Nanobody variants against Nanoarchaeum equitans translation initiation factor 2 subunit beta

An asparagine near the target's C terminus marks this site, sitting in a loop and hydrogen-bonding to the backbone of the starting nanobody's CDR3. The target is translation initiation factor 2 subunit beta from Nanoarchaeum equitans. All structures and binding effects here are computed, not measured.

Target sequence: MEYNYFELLERAYQKLKDVIKQEQIRWNPPIPHIEYVKNRTIITNFKQIANYLNRDPKIIAKFFSKELFVQTIIEGNSLIINKRVSYETIKKKLDEFINIFVICPVCKRPDTELIERGRKIYYIKCHACGSESPVNYEL

Starting nanobody (VHH): EVQLVESGGGLVQPGGSLTLSCAASGFTSGIYLMAWYRQAPGKKRELVAFINKDGTTDYMDSVKGRFTISRDNAKNSVYLQMNSLRAEDTAVYYCAAGRRYGSDFSWGQGTLVTVSS

Predicted structure:
């Protein structure tokens, strides 16, 4: 019965895939809630997003400023962007931030924190796999 | 796609030296960061050193002063000079490369370094 060995390997692979899917389902960052006032875009749930990502809101704000070439201001729970920006662009930039600053490059888990080590070098510290990896972005 | 090939691993006595090399091939434009990671048996993969395109480097504390990372941008290659090797340096060493502003790393298959009497 040669199929027993390969069947066991297939079952183990499927269990691993199911665990990975369950992890992805539980990872559900808040979507940005957008309001417009004149020529400004306001992300009204900005601090909720920052808290979910376990990131300093100032770091996220600086990323948006650099990527959109515009001044941003944190006010209360909101980020004020001094430019009219579509929801699609905001969502895309937030997803880029997550991929660059939050997702562990070794294990791809989002259970991470950002740390700075001397000379203003930022690292992603992963609590799932324990790796520390440099952030491939200059703020 | 970028392909990374490591070489230079082997068996060496404590206190000895090795030089690891990693050559990138395929679509290499835009590679900004190159790094060495290592993974000992039963342990997690950990960063050893990185070097970006402008020459900025950093090292894990346990290898500072013993290891030197360098790169040749014309050859799309990264090197790790390992001196004063210790038993705890025994691991599979992996080359990694990252594009500017990209989150995904390309990984080599690894080269084994064994430090043993």
């Amino acid at each position: 019965m040669e199929y027993n060995y390969f069947e066991l390997l297939e079952r183990a692979y499927q269990k691993l895939k199911d665990v990975i899917k369950q992890e992805q389902i539980r990872w559900n960052p808040p979507i940005p809630h957008i309001e417009y006032v004149k020529n400004r875009t306001i992300i009204t749930n900005f601090k909720q997003i920052a808290n979910y990502l376990n990131r300093d809101p100032k770091i996220i704000a600086k990323f948006f400023s650099k990527e959109l070439f515009v001044q941003t201001i944190i006010e209360g729970n909101s980020l004020i962007i001094n430019k009219r920006v579509s929801y699609e662009t905001i969502k895309k930039k937030l997803d880029e931030f997550i991929n660059i600053f939050v997702i562990c490059p070794v294990c791809k888990r989002p259970d991470t924190e950002l740390i700075e080590r001397g000379r203003k070098i930022y690292y992603i510290k992963c609590h799932a796999c324990g790796s520390e990896s440099p952030v491939n972005y200059e703020l | 796609e970028v392909q990374l090939v490591e070489s230079g691993g082997g068996l060496v006595q404590p206190g000895g030296s090795l030089t690891l090399s990693c050559a990138a091939s395929g679509f290499t434009s835009g590679i900004y960061l190159m790094a060495w990671y290592r993974q000992a048996p039963g342990k997690k993969r950990e960063l050893v050193a990185f070097i970006n395109k402008d020459g900025t480097t950093d090292y894990m504390d346990s290898v500072k002063g013993r290891f030197t990372i360098s790169r040749d941008n014309a050859k799309n290659s990264v090197y790790l000079q390992m001196n004063s090797l210790r038993a705890e340096d025994t691991a599979v060493y992996y080359c990694a490369a990252g594009r500017r502003y990209g989150s995904d790393f390309s990984w080599g298959q690894g080269t084994l370094v064994t430090v043993s009497s």

Numbering runs sequentially along each chain, not by an antibody scheme. Each variant edits the running best binder, initially the starting sequence.

Variant 1. F50V/G102K changes CDR2 Phe50, which rests on target Ile121, Tyr123 and Pro134, and CDR3 Gly102, whose backbone hydrogen-bonds to target Asn136. The predicted effect on binding is slightly favorable, and the pair becomes the running best. Val50 keeps only Ile121, while Lys102 keeps the backbone bond. The binder shifts, losing framework contacts with target Val106, Cys129 and Ser133 and bringing its Tyr32 onto target Asn136, Tyr137 and Glu138. This comparison credits neither edit alone.

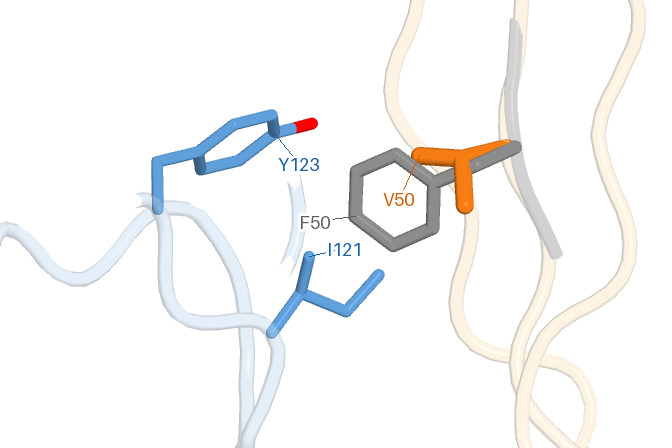
F50V beside target Ile121 and Tyr123, with the old binder overlaid on the new pose, the old side chain gray, the new orange and target residues blue. The close-ups each come from a single predicted structure, whose polar contacts are dashed; the text follows the consensus of the predictions, so the two can differ.

Variant 2. Y101F removes the hydroxyl from CDR3 Tyr101, which lies against target Tyr137. If we introduce it, we see steady predicted binding, and the running best stands. Phe101 also meets Tyr137, suggesting that the hydroxyl adds little.

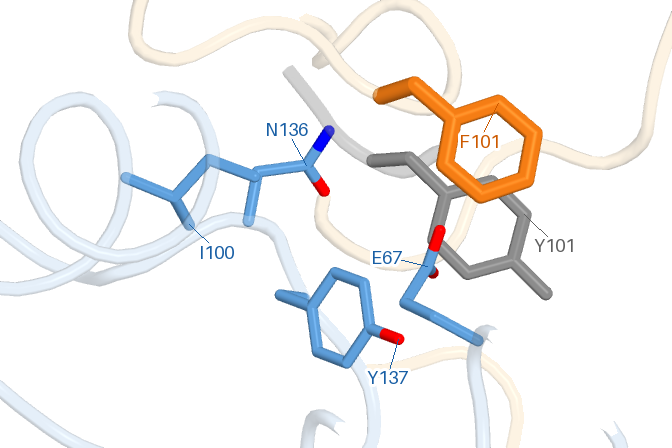
Y101F with target Glu67, Ile100, Asn136 and Tyr137.

Variant 3. S103Y enlarges CDR3 Ser103, which only grazes target Asn99 and Ile100. For this edit, modelled binding is about the same, so it is not kept. Tyr103 packs against Ile100 and binder Arg100 gains a salt bridge to target Glu138, but binder Leu33 leaves target Pro134. Gains and losses may cancel.

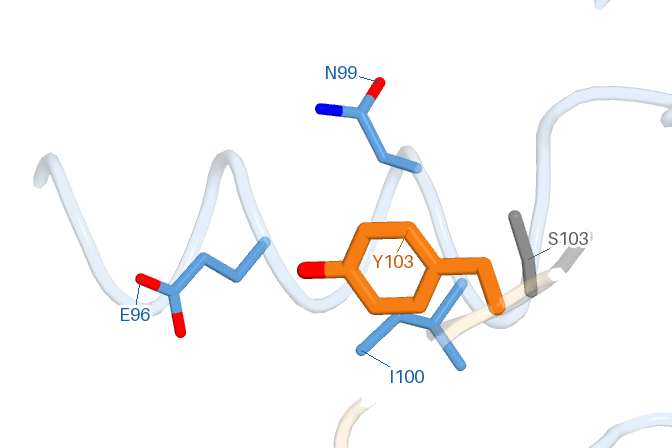
S103Y with target Glu96, Asn99 and Ile100.

Variant 4. F105L replaces the CDR3 ring that sits on target Pro134. Once it is in the sequence, expected affinity is essentially unchanged, and Phe105 stays. Leu105 merely brushes target Asn136, while new polar contacts include a salt bridge from binder Asp58 to target Arg117. These may offset the lost packing.

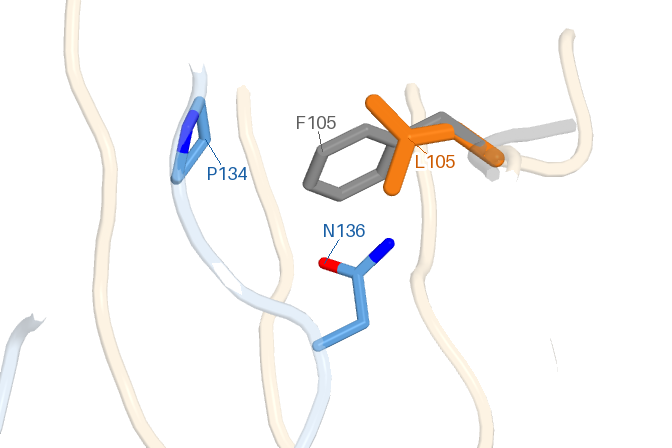
F105L with target Pro134 and Asn136.

Variant 5. L33Y/V50F enlarges two side chains. CDR1 Leu33 fits against target Pro134 and Asn136, bonding to the latter through its own backbone, and Val50 touches target Ile121. As a result of the pair, predicted affinity falls sharply, and both edits are dropped. No reliable pose emerges. Crowding is plausible, though this variant cannot say at which position.

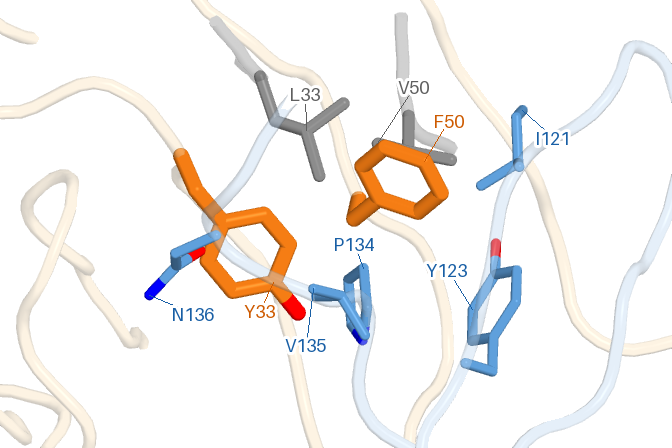
L33Y/V50F with target Ile121, Tyr123, Pro134, Val135 and Asn136.

Variant 6. T56S/Y101F trims CDR2 Thr56, which contacts target Arg119 and Ile121, and Tyr101, which contacts target Tyr137. The computed effect on binding is about null, leaving the running best in place. Ser56 hydrogen-bonds to the Arg119 backbone, and Phe101 moves onto target Glu67, Glu96 and Ile100, apparently an even trade overall.

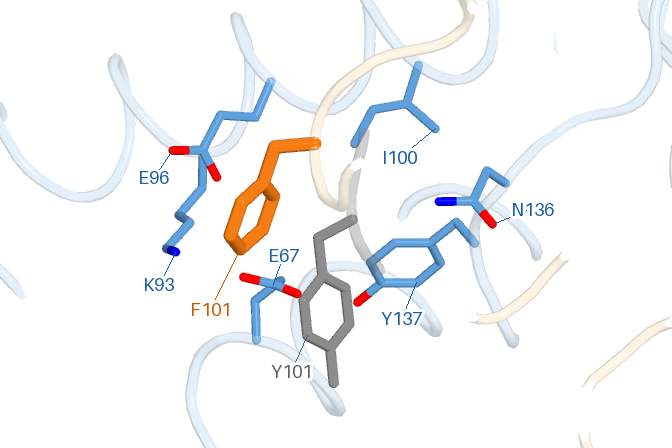
Y101F among target Glu67, Lys93, Glu96, Ile100, Asn136 and Tyr137.

Variant 7. D54T neutralizes CDR2 Asp54, which sits near the likewise negative target Glu138. If we introduce it, predicted binding holds steady, so Asp54 remains. Thr54 makes only a glancing contact with Glu138. Any repulsion between the two acids probably costs little.

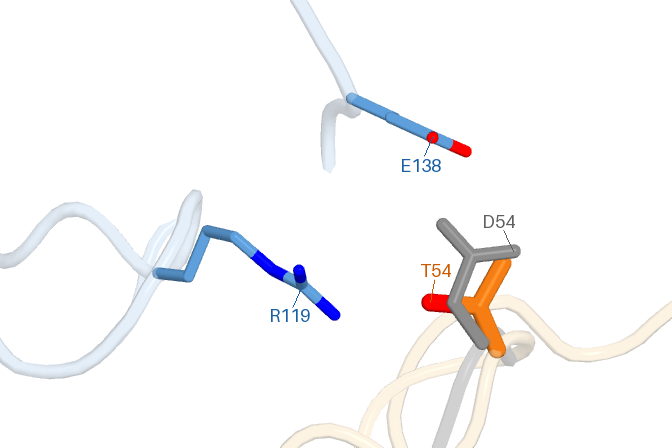
D54T with target Arg119 and Glu138.

Variant 8. T56R/D58A alters CDR2, where Thr56 leans on target Arg119 and Ile121 and Asp58 hydrogen-bonds to target Tyr123. For this pair, modelled binding is far lower, and it is discarded. The placement is too uncertain to read contacts from. Adding a positive charge and removing a negative one near target Arg117 and Arg119 may be unfavorable, as may losing the Tyr123 bond.

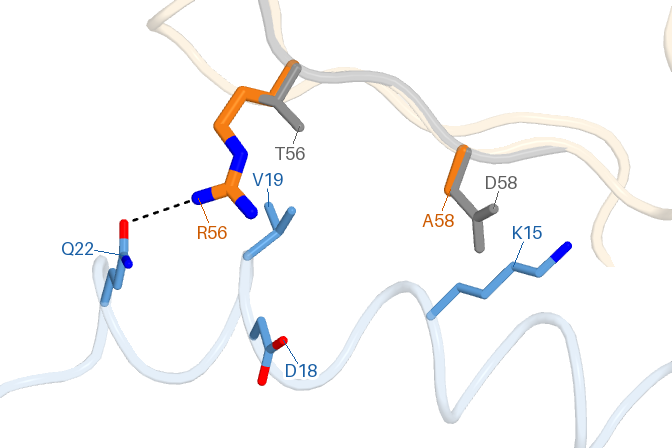
T56R/D58A with target Lys15, Asp18, Val19 and Gln22, the old binder overlaid on the new pose.

Variant 9. S103M puts a long, nonpolar side chain where Ser103 lightly touches target Asn99 and Ile100. Once it is in, expected affinity is lower, so serine stays. Met103 reaches target Ile103, Pro105 and Lys108. The added contacts do not explain the decline, and neither does size alone, since tyrosine is tolerated.

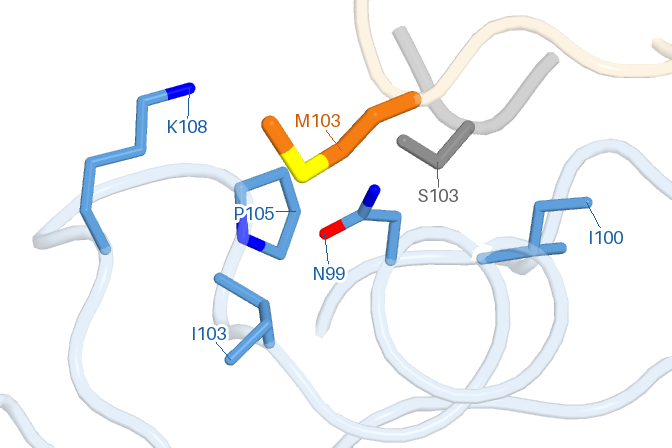
S103M with target Asn99, Ile100, Ile103, Pro105 and Lys108.

Variant 10. L33R places a charge where Leu33 nestles against target Pro134 and Asn136. As a result, computed affinity drops steeply, and the edit is rejected. The binder finds no dependable pose. A long, charged side chain probably suits the nonpolar proline ring poorly and may disturb the neighboring backbone bond.

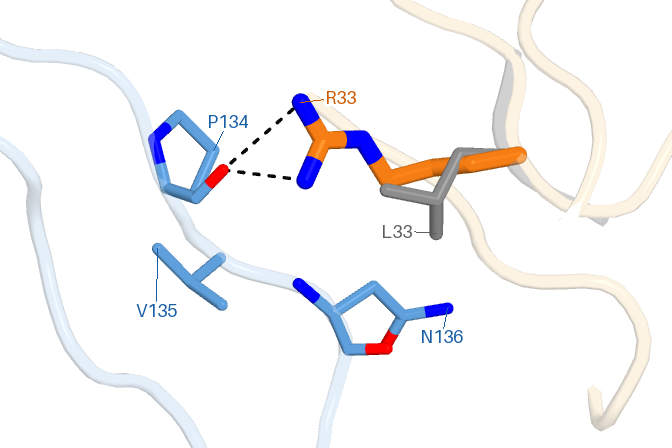
L33R with target Pro134, Val135 and Asn136, the old binder overlaid on the new pose.

Variant 11. L33Y, now alone, puts an aromatic ring at the same contact with target Pro134 and Asn136. Its predicted effect on binding is strongly unfavorable, and Leu33 is retained. Again the pose is unresolved. Since both tyrosine and arginine fail, the space seems to need a compact, nonpolar residue. This edit is enough to account for variant 5.

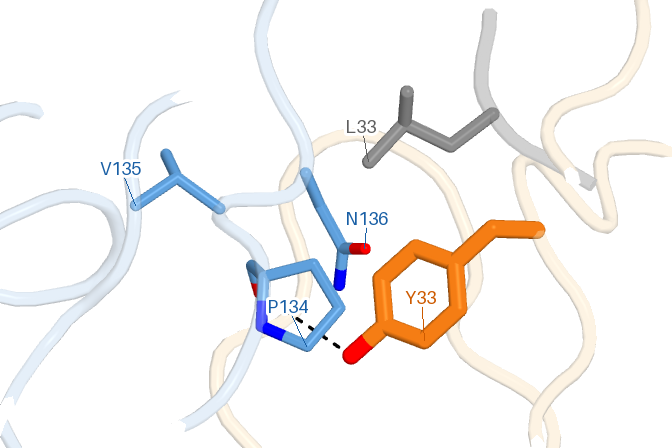
L33Y with target Pro134, Val135 and Asn136.

Variant 12. Y32M/S103E replaces CDR1 Tyr32, which covers target Asn136, Tyr137 and Glu138 and hydrogen-bonds to the target Lys120 backbone, and Ser103, which skims target Asn99 and Ile100. If we introduce both, we see much looser predicted binding, and neither is kept. No trustworthy pose remains. Losing the tyrosine or placing an acid near target Glu96 could each be responsible.

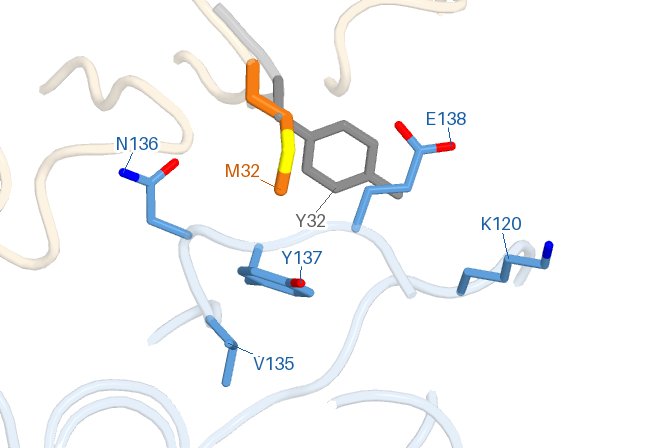
Y32M with target Lys120, Val135, Asn136, Tyr137 and Glu138.

Variant 13. F105S swaps the ring on target Pro134 for a small polar group. For this edit, modelled binding is lower, and Phe105 stays. Ser105 scarcely reaches target Asn136, while binder Leu33 loses Pro134 and binder Tyr32 loses Asn136. Given that leucine is tolerated, hydrophobic bulk here may help support the surrounding packing.

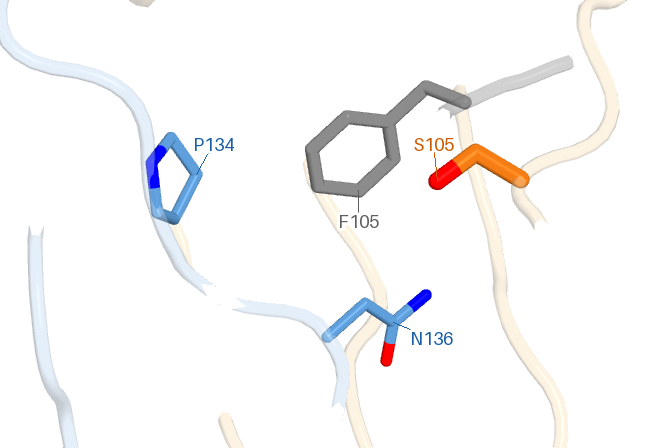
F105S with target Pro134 and Asn136.

Variant 14. K102G restores the starting glycine where the Lys102 backbone bonds to target Asn136. Once it is back, expected affinity is lower, so the running best stands. Gly102 loses that bond and only grazes target Asn99, Ile100 and Asn136. Glycine may leave CDR3 too flexible, and F50V alone appears not to explain the gain in variant 1.

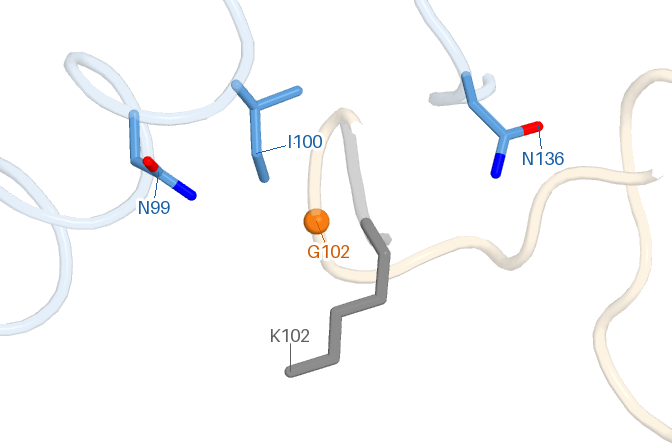
K102G with target Asn99, Ile100 and Asn136.

Variant 15. V50F/K102S changes Val50, on target Ile121, and Lys102, whose backbone bonds to target Asn136. With both edits, predicted affinity holds, and the pair is not adopted. Phe50 regains target Tyr123 and Pro134, while Ser102 makes only faint contacts. The pose shifts, restoring binder Tyr37 to target Val106 and Ser133 at the expense of CDR1 contacts. Residue 50 may select between two comparable poses.

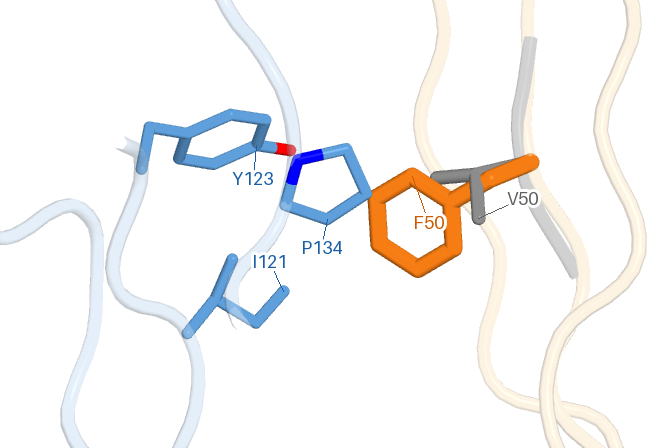
V50F with target Ile121, Tyr123 and Pro134, the old binder overlaid on the new pose.

Variant 16. G98L/K102S replaces CDR3 Gly98 and Lys102, both of which bond to target Asn136 through their backbones. The computed effect on binding is strongly unfavorable, and the pair is dropped. The complex has no credible pose. Ser102 is tolerated in variant 15, so suspicion falls on Leu98, which may crowd the asparagine, though it is not tested alone.

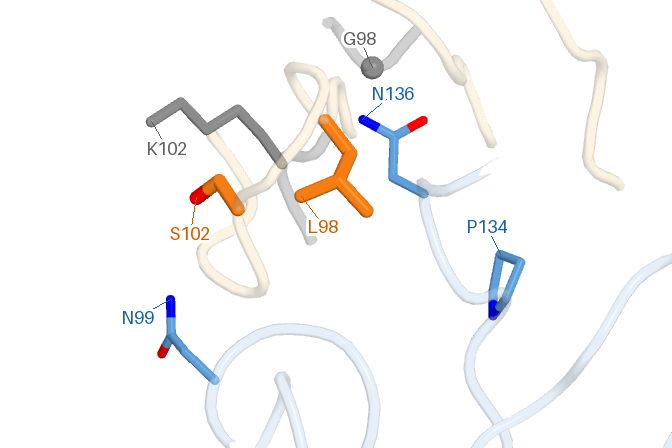
G98L/K102S with target Asn99, Pro134 and Asn136.

Variant 17. T56S, by itself, removes a methyl group from the residue lying against target Arg119 and Ile121. If we introduce it, we see tighter predicted binding, and it joins the running best. Ser56 stays against Arg119 and hydrogen-bonds to its backbone. The smaller residue may fit this loop more easily, although threonine makes that bond in some variants too. Why variant 6 shows no gain is unclear.

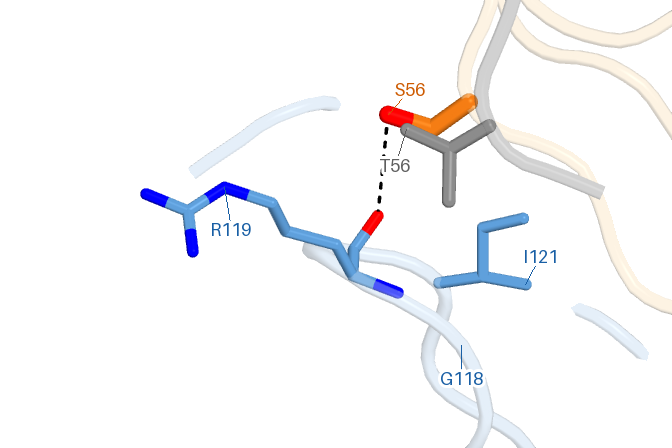
T56S with target Gly118, Arg119 and Ile121.

Variant 18. D58N turns an acid into an amide where Asp58 contacts target Arg117 and hydrogen-bonds to target Tyr123. For this edit, modelled binding is far lower, and Asp58 stays. The binder can no longer be placed with confidence. Asparagine is nearly the same size, so the negative charge near Arg117 probably matters, consistent with variant 8.

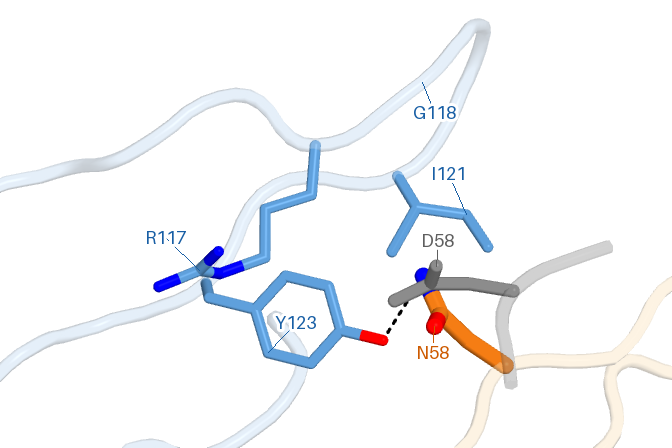
D58N with target Arg117, Gly118, Ile121 and Tyr123.

Variant 19. K102S shortens Lys102, which in the running best now only brushes target Asn136. Once it is in, expected affinity is higher, and the edit is carried forward. Ser102 hardly touches target Asn99 and Ile100, but the backbones of binder Gly30 and Tyr32 gain bonds to Asn136. Binder Val50 reaches target Pro134, while binder Tyr101 leaves target Tyr137. The benefit seems indirect: serine may avoid both lysine's bulk and glycine's flexibility.

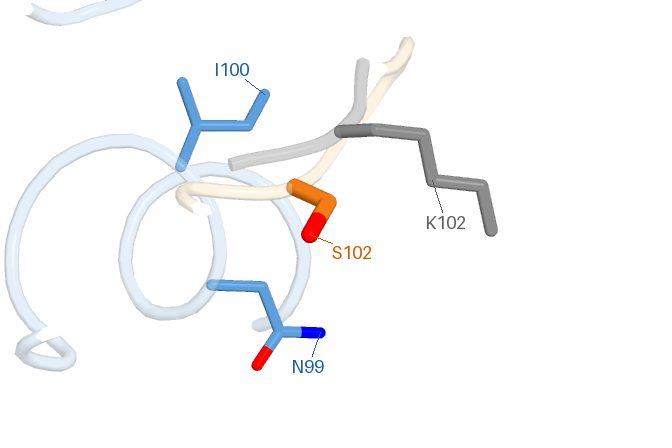
K102S with target Asn99 and Ile100.

The overall best is variant 19, carrying F50V/T56S/G102S relative to the start. Its predicted binding is far better than the starting design's, with moderate confidence in the modelled interface.

Final sequence: EVQLVESGGGLVQPGGSLTLSCAASGFTSGIYLMAWYRQAPGKKRELVAVINKDGSTDYMDSVKGRFTISRDNAKNSVYLQMNSLRAEDTAVYYCAAGRRYSSDFSWGQGTLVTVSS

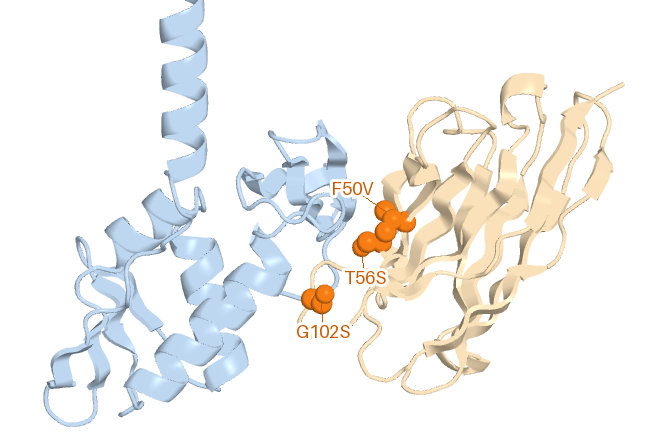
The whole final complex, with the target pale blue, the binder pale orange and the side chains that differ from the start as orange spheres.

The predictions favor a binder that surrounds target Asn136 with backbone hydrogen bonds, here from Gly30, Tyr32, Leu33 and Arg99, and covers target Pro134 with nonpolar side chains. On the binder, that means leucine at 33, phenylalanine or leucine at 105, and Leu47 and Val50 across target Ile121, Tyr123 and Pro134. Phenylalanine at 50 is tolerated in a shifted pose. Binder Tyr32 lies along target Asn136 to Glu138, although its contribution is not isolated.

In CDR2, the predictions favor serine at 56 beside the target Arg119 backbone and aspartate at 58 beside target Tyr123 and Arg117. In CDR3, they favor serine at 102 over lysine, and lysine over glycine. Binder Ser103 bonds to the target backbone at Asn99 and Ile103, and the unedited Asp104 pairs with target Lys108. Binder positions 54 and 101 accept the modest changes tried.

The models argue against large or charged residues at binder position 33, loss of the acid at 58, methionine at 103 and a small polar residue at 105. T56R, G98L, Y32M and S103E also deserve caution, though each appears only alongside another edit.